Side-chain substitutions in a minibinder for an iron-only hydrogenase system regulator

The binder covered a surface formed by a helix and the neighbouring β-strands of its target, an iron-only hydrogenase system regulator from Clostridia.

Target sequence: MEHLTIMGLRLDHRKDIAPKVQEVLTRYGDRILCRMGLPDPAKEDGIITLYMNTSVQETEEFSRELTAIDGVSVSHMRI

The 75-residue starting binder: MIKEFKITREQFNKVANLADDIFFNNEDGDSLPYGAGYDENGELVIRLGSLEDEPSEEVIEVFEKAVEAIEELLQ

Here is the predicted structure of the unmutated complex.
């Protein structure tokens, strides 16, 4: 049974935290089917959108790792 | 402005991270999105674009910096 997760990340202080976010994304890279990035017009935030093949448990663990990074907000939904 | 590269799964994170770094870390990258994923034929690609119809020279420079960096990485 296939599980598709749509996840949005907002990076509040992008220059300081982007490498930490990238390390987490790299470790989950085989689960990421699509990744889109859009800088916020205010230039202090960044938005990353992910389409992932993850179970409910994997999604929760991934989300926890990301939100543990100060300045990262995560929202996700299953489809 | 649109530029697309065919990439491998092994390159996926490195290329996406590179585009992130160049667009997010430059003031003139505010209108430059990227997307990495599978196209309609199942080919894995990264696509660089622009939200502006007539971007400034400074924005074009950031876009071309990203294109050149990815070209170098994929060699």
């Amino acid at each position: 049974m296939e599980h598709l997760t749509i996840m949005g990340l907002r990076l509040d202080h992008r220059k300081d935290i982007a490498p930490k976010v990238q390390e987490v994304l790299t470790r989950y890279g085989d689960r990421i089917l699509c990744r889109m990035g859009l800088p916020d017009p205010a230039k202090e935030d960044g938005i990353i959108t992910l389409y992932m093949n993850t179970s409910v448990q994997e999604t929760e663990e991934f989300s926890r790792e990301l939100t543990a990074i100060d300045g990262v907000s995560v929202s996700h939904m299953r489809i | 402005m649109i530029k697309e590269f065919k990439i491998t799964r092994e390159q996926f994170n490195k290329v996406a991270n590179l585009a992130d770094d160049i667009f997010f870390n430059n003031e003139d990258g505010d209108s430059l999105p990227y997307g990495a994923g599978y196209d309609e034929n199942g080919e894995l690609v990264i696509r660089l674009g622009s939200l502006e119809d007539e971007p400034s020279e400074e924005v074009i420079e950031v876009f071309e910096k990203a294109v050149e960096a990815i070209e170098e990485l994929l060699q």

The binder's first helix lay across target Gln22, Thr26 and Arg35, while its second strand paired with the backbone of target Arg35 and Gly37. All structures and outcomes were computed rather than measured, with each substitution judged by how its predicted interface scored. Every mutant was made from the best design so far.

Asn13→Gln, in the binder's first helix, was predicted to stabilize the complex and was kept. Asparagine had rested against target Thr26. Glutamine, one methylene longer, also reached Gly29 and hydrogen-bonded to Arg35, while binder Phe12 gained contact with target Cys34. These gains apparently outweighed the separation of binder Leu51 from target Leu38.

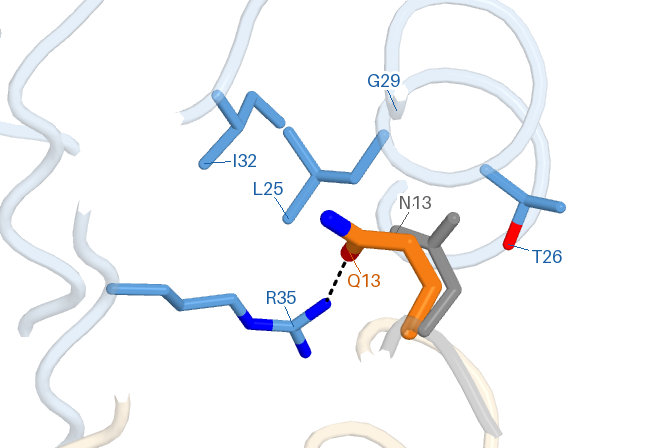
Asn13→Gln near target Thr26, Gly29 and Arg35, with the old side chain gray, the new one orange and target residues blue. These views use one predicted model apiece and draw its polar contacts as dashes; the text counts only contacts that most of the models share.

Tyr34→Arg, in the second strand, ranked far worse. Tyrosine had hydrogen-bonded to target Arg35, lain against Met36 and Gly37, and paired with the Gly37 backbone. The mutant could not be placed reliably, so repulsion from Arg35 is only a possible cause.

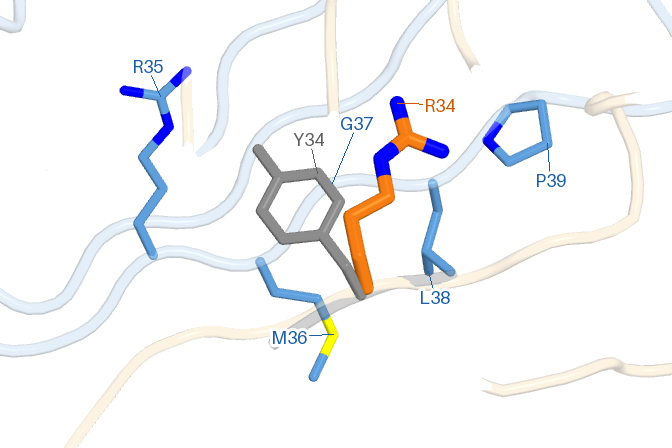
Tyr34→Arg beside target Arg35, Met36 and Gly37.

With Phe12→Ile, in the first helix, the modelled interaction became much weaker. The ring had fitted against target Ile32, Cys34 and Arg35, whereas the shorter, branched isoleucine only grazed Ile32 and Leu33. Binder Arg9 also lost its hydrogen bonds to the backbone of target Gly29 and Ile32.

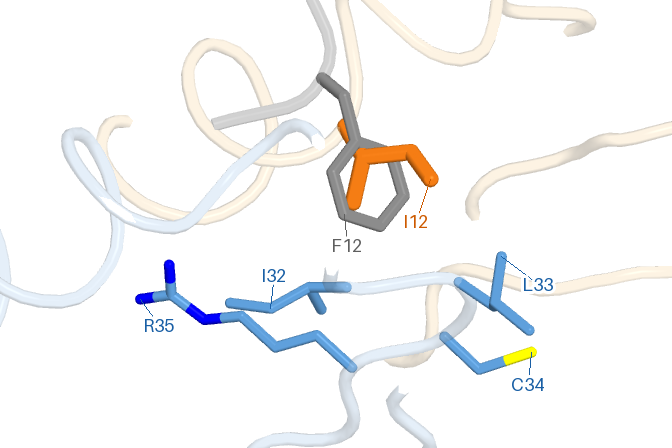
Phe12→Ile near target Ile32, Leu33, Cys34 and Arg35.

Ser31→Trp, in a binder loop, left the ranking about the same and was not kept. Serine had only brushed target Pro39. Tryptophan covered both Leu38 and Pro39, but the extra nonpolar contact brought no predicted benefit.

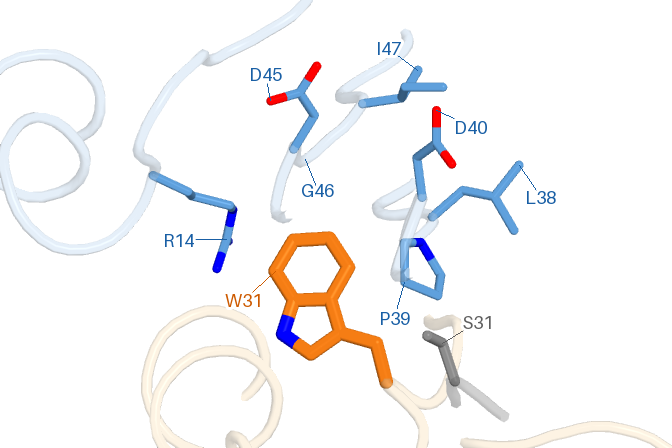
Ser31→Trp beside target Leu38 and Pro39.

Asp20→Lys, in the first helix, was predicted to destabilize the complex severely. Aspartate had sat at the edge of contact with target Gln22, Arg35 and Ile48, and had formed a salt bridge with Arg35 in the starting design. Lysine probably brought like charges together, although there was no dependable model of the complex to confirm this.

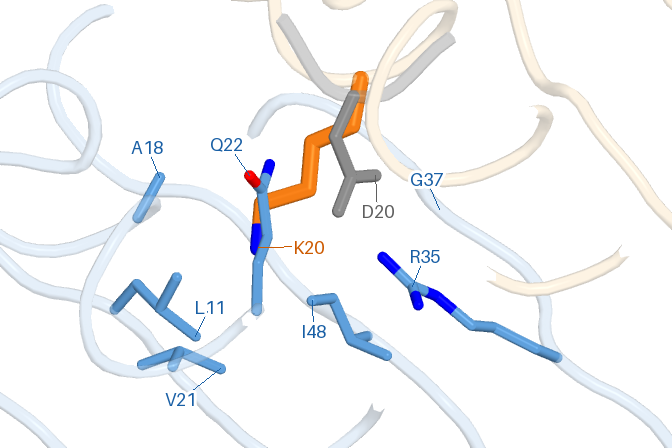
Asp20→Lys, laid onto the earlier design's pose, near target Gln22, Arg35 and Ile48.

Phe12→Tyr was far inferior by the score. Tyrosine hydrogen-bonded to the backbone of target Leu33, Cys34 and Arg35, but the ring's packing shifted from Cys34 and Arg35 to Leu33, and binder Arg9 again lost its bonds to the target backbone. Accommodating the hydroxyl may have disturbed this end of the helix.

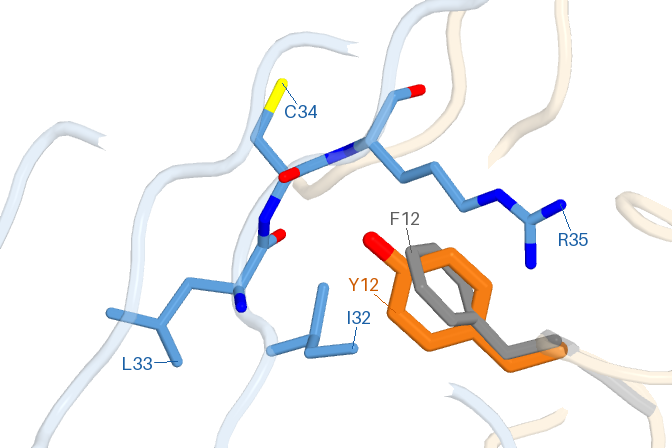
Phe12→Tyr with target Ile32, Leu33, Cys34 and Arg35.

Ala36→Trp, in the second strand, was predicted to be very harmful. Alanine had shared a backbone hydrogen bond with target Arg35, and the mutant had no well-defined position on the target. A bulky indole may not fit where the strands pair.

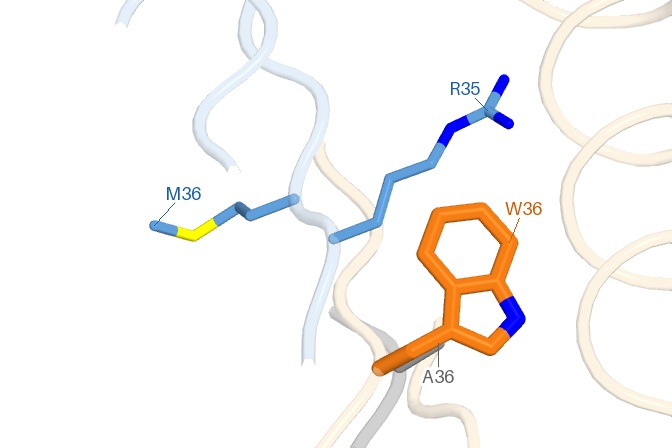
Ala36→Trp beside target Arg35 and Met36.

Asn17→Tyr, in the first helix, greatly weakened the modelled interaction. Asparagine had touched target Gln22 and hydrogen-bonded to Thr26 and Arg35. Tyrosine lay against Ala18 and Gln22 with neither bond, and binder Gln13 shifted from target Thr26 toward Gln22 and Leu25. A compact amide seemed better suited to this polar patch.

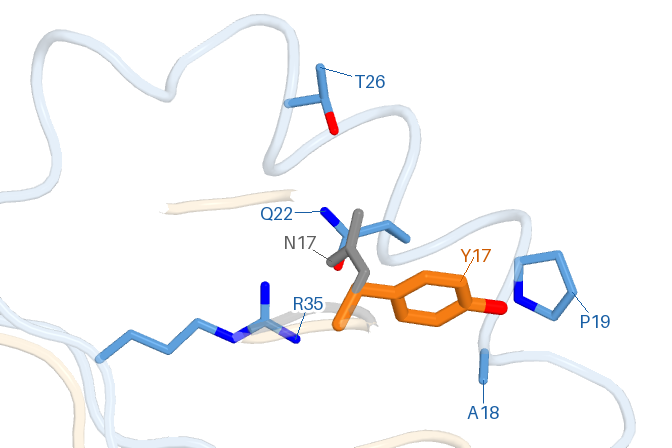
Asn17→Tyr among target Ala18, Gln22, Thr26 and Arg35.

Tyr34→His ranked far worse than the best design so far. Histidine kept the backbone pairing and packing with target Gly37, but lost the Met36 contact and the hydrogen bond to Arg35. Together with the arginine mutant, this suggested that tyrosine's ring and hydroxyl contributed beyond strand pairing.

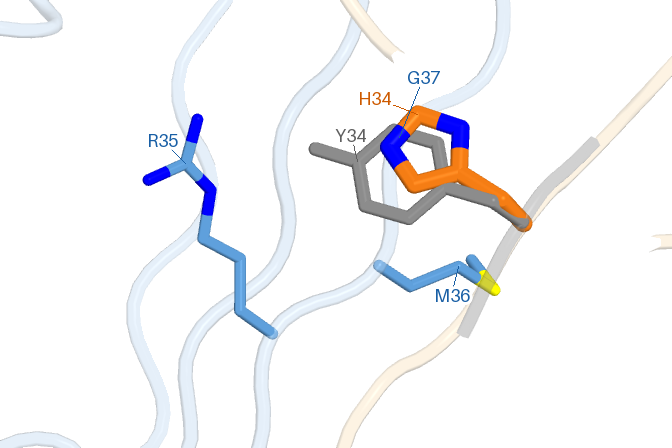
Tyr34→His near target Arg35, Met36 and Gly37.

Gly35→Trp, in the second strand, was predicted to be harmless but no improvement, so glycine stayed. Glycine had scarcely met target Arg35 and Met36. Tryptophan settled against Cys34 and Met36, and binder Pro33 reached target Leu38. Neighbouring strand side chains point opposite ways, perhaps explaining why bulk was tolerated here but not at position 36.

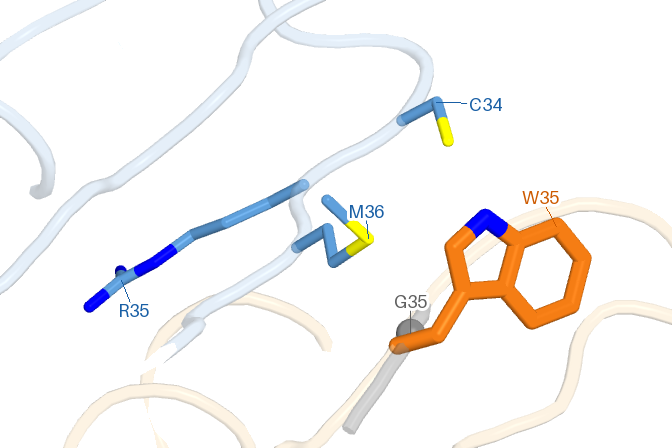
Gly35→Trp beside target Cys34, Arg35 and Met36.

Ser31→Gly made little difference to the score and was set aside. Like serine, glycine only skimmed target Pro39. With both tryptophan and glycine tolerated, side-chain size appeared unimportant at this loop position.

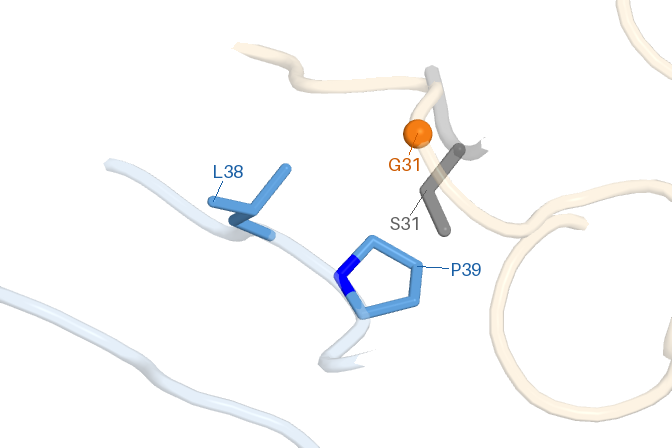
Ser31→Gly near target Leu38 and Pro39.

Phe23→Leu, in the first helix, strengthened the modelled interaction and was carried forward with Gln13. Phenylalanine had hardly reached target Arg14, and leucine made no consistent target contact, so its own contacts did not explain the gain. Neighbouring binder Phe24 newly met target Ile47, suggesting that the smaller residue let that ring seat better.

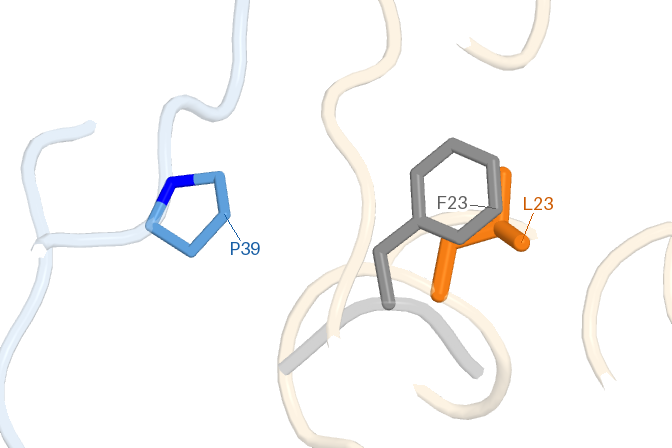
Phe23→Leu with target Pro39.

Gln13→Asn, a return to the starting residue, ranked about the same, and glutamine stayed. Asparagine touched target Thr26 and hydrogen-bonded to its backbone, but gave up Gly29 and Arg35. Binder Phe12 lost contact with target Cys34 and Arg35, while binder Tyr38 gained target Leu33. Glutamine's earlier advantage was thus not evident with Leu23 present.

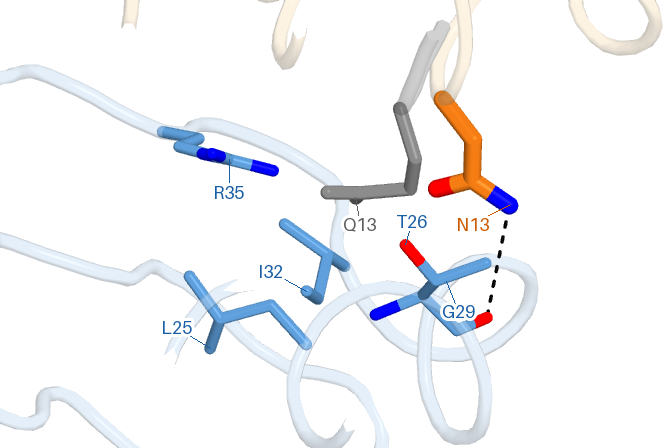
Gln13→Asn near target Thr26, Gly29 and Arg35.

Asp21→Arg, in the first helix, was predicted to destabilize the complex. Arginine kept the hydrogen bond to target Gln22 and added packing there, but binder Phe24 lost its contact with target Ile47. Either that loss or the charge reversal could have been responsible.

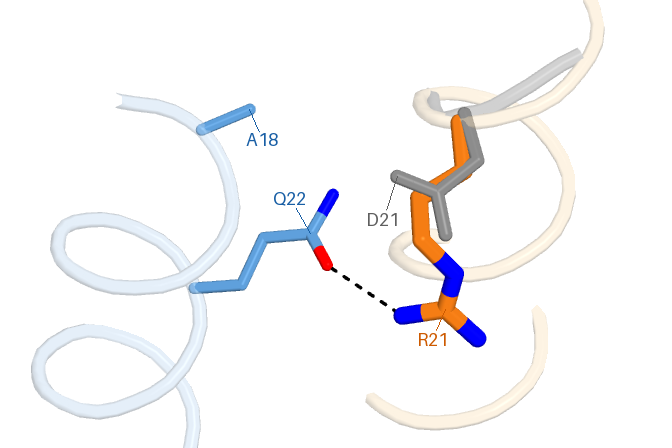
Asp21→Arg beside target Ala18 and Gln22.

Gly37→Tyr, in the binder's second strand, was neutral by the score and was not adopted. Glycine had been marginally in contact with target Leu33 and Cys34, and tyrosine leaned on Cys34. As at binder position 35, a ring fitted without evident benefit.

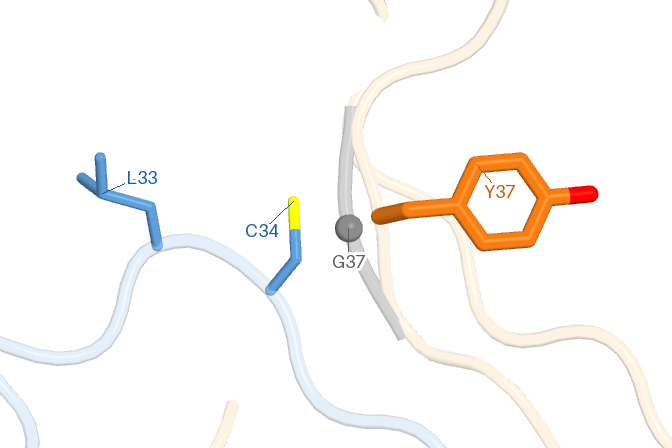
Binder Gly37→Tyr near target Leu33 and Cys34.

Phe24→Asn, late in the first helix, ranked worse. The ring had nestled among target Leu11, Arg14, Gly37, Leu38, Pro39, Gly46, Ile47 and Ile48. Asparagine only grazed Gly37, Leu38 and Pro39, and the hydrogen bond from its backbone to Arg14 was gone. A small polar group probably left this largely hydrophobic pocket underfilled.

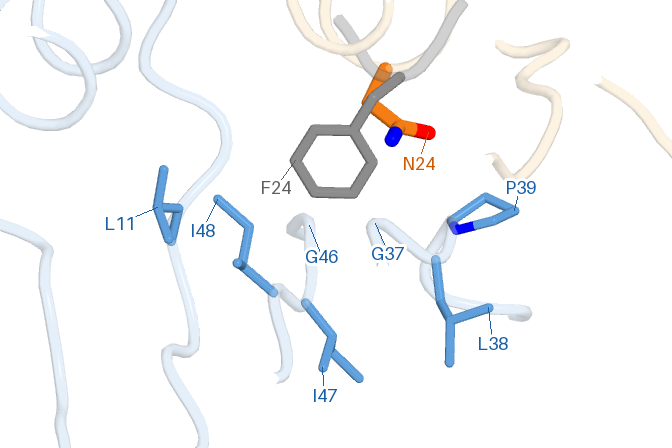
Phe24→Asn among target Leu11, Leu38, Pro39, Ile47 and Ile48.

After Glu27→Arg, in a binder loop, the modelled interaction was essentially unchanged, and glutamate was retained. Packing and a salt bridge with target Lys15 gave way to a glancing contact, while binder Asn25 met target Ala18. The bridge may have been worth little, or the new contact may have compensated.

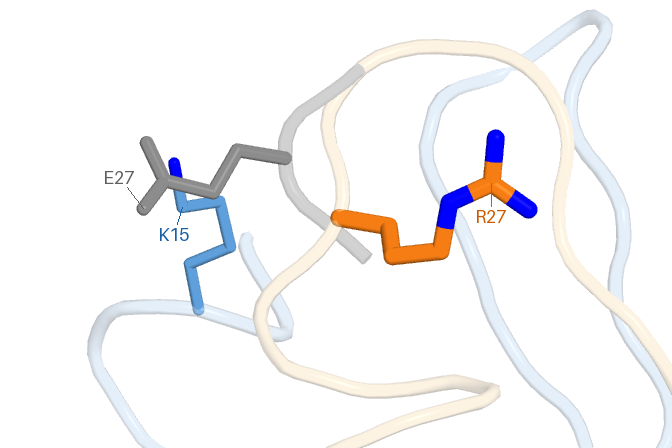
Glu27→Arg beside target Lys15.

Asp20→Glu was predicted to be helpful and was kept. Both acids hydrogen-bonded to target Gln22 and formed a salt bridge with Arg35, but binder Tyr34 now also pressed against that arginine. The extra methylene plausibly allowed the same bonds in a better geometry.

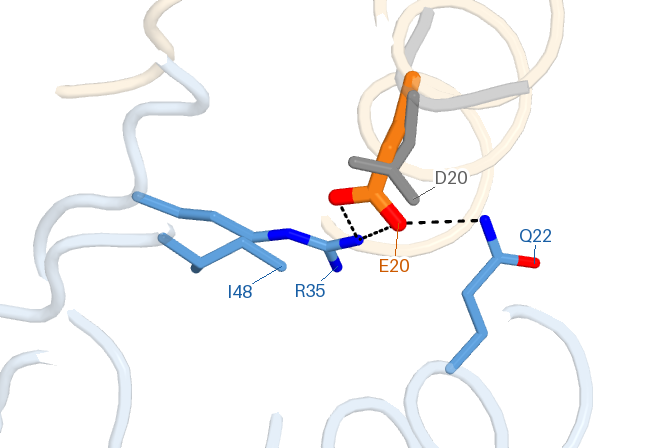
Asp20→Glu near target Gln22, Arg35 and Ile48.

The best design overall was Asn13→Gln + Asp20→Glu + Phe23→Leu, which ranked far better than the start and had a confidently predicted interface.

Its sequence: MIKEFKITREQFQKVANLAEDILFNNEDGDSLPYGAGYDENGELVIRLGSLEDEPSEEVIEVFEKAVEAIEELLQ

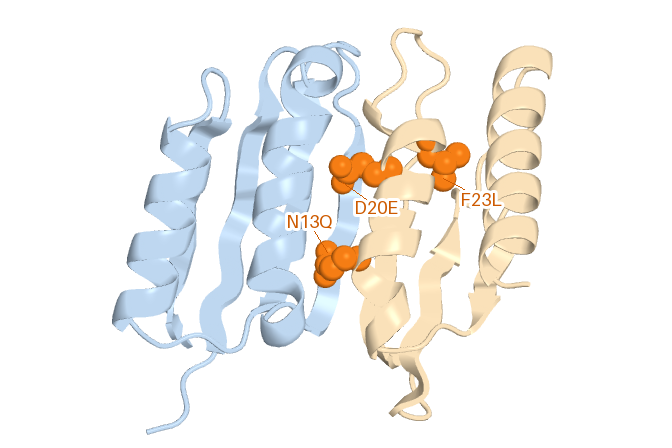
The whole final complex, with the target pale blue, the binder pale orange and the side chains of Gln13, Glu20 and Leu23 as orange spheres.

The predictions favored a binder that surrounded target Arg35 with polar partners: an acid at position 20, preferably glutamate, a compact amide at 17 and tyrosine at 34. Glutamine at 13 joined them, though asparagine later ranked similarly. Phenylalanines were preferred on either side, at 12 against target Ile32 and Cys34 and at 24 in the hydrophobic pocket, with leucine beside it at 23. Binder Arg9 and the main chain at 34 and 36 supplied hydrogen bonds to the target backbone.

The predictions disfavored positive charge at binder positions 20, 21 and 34, large rings at 17 and 36, a small polar residue at 24, and even related replacements such as tyrosine or isoleucine at 12 and histidine at 34. Added aromatic bulk at 31, 35 and 37 was tolerated but brought no predicted gain.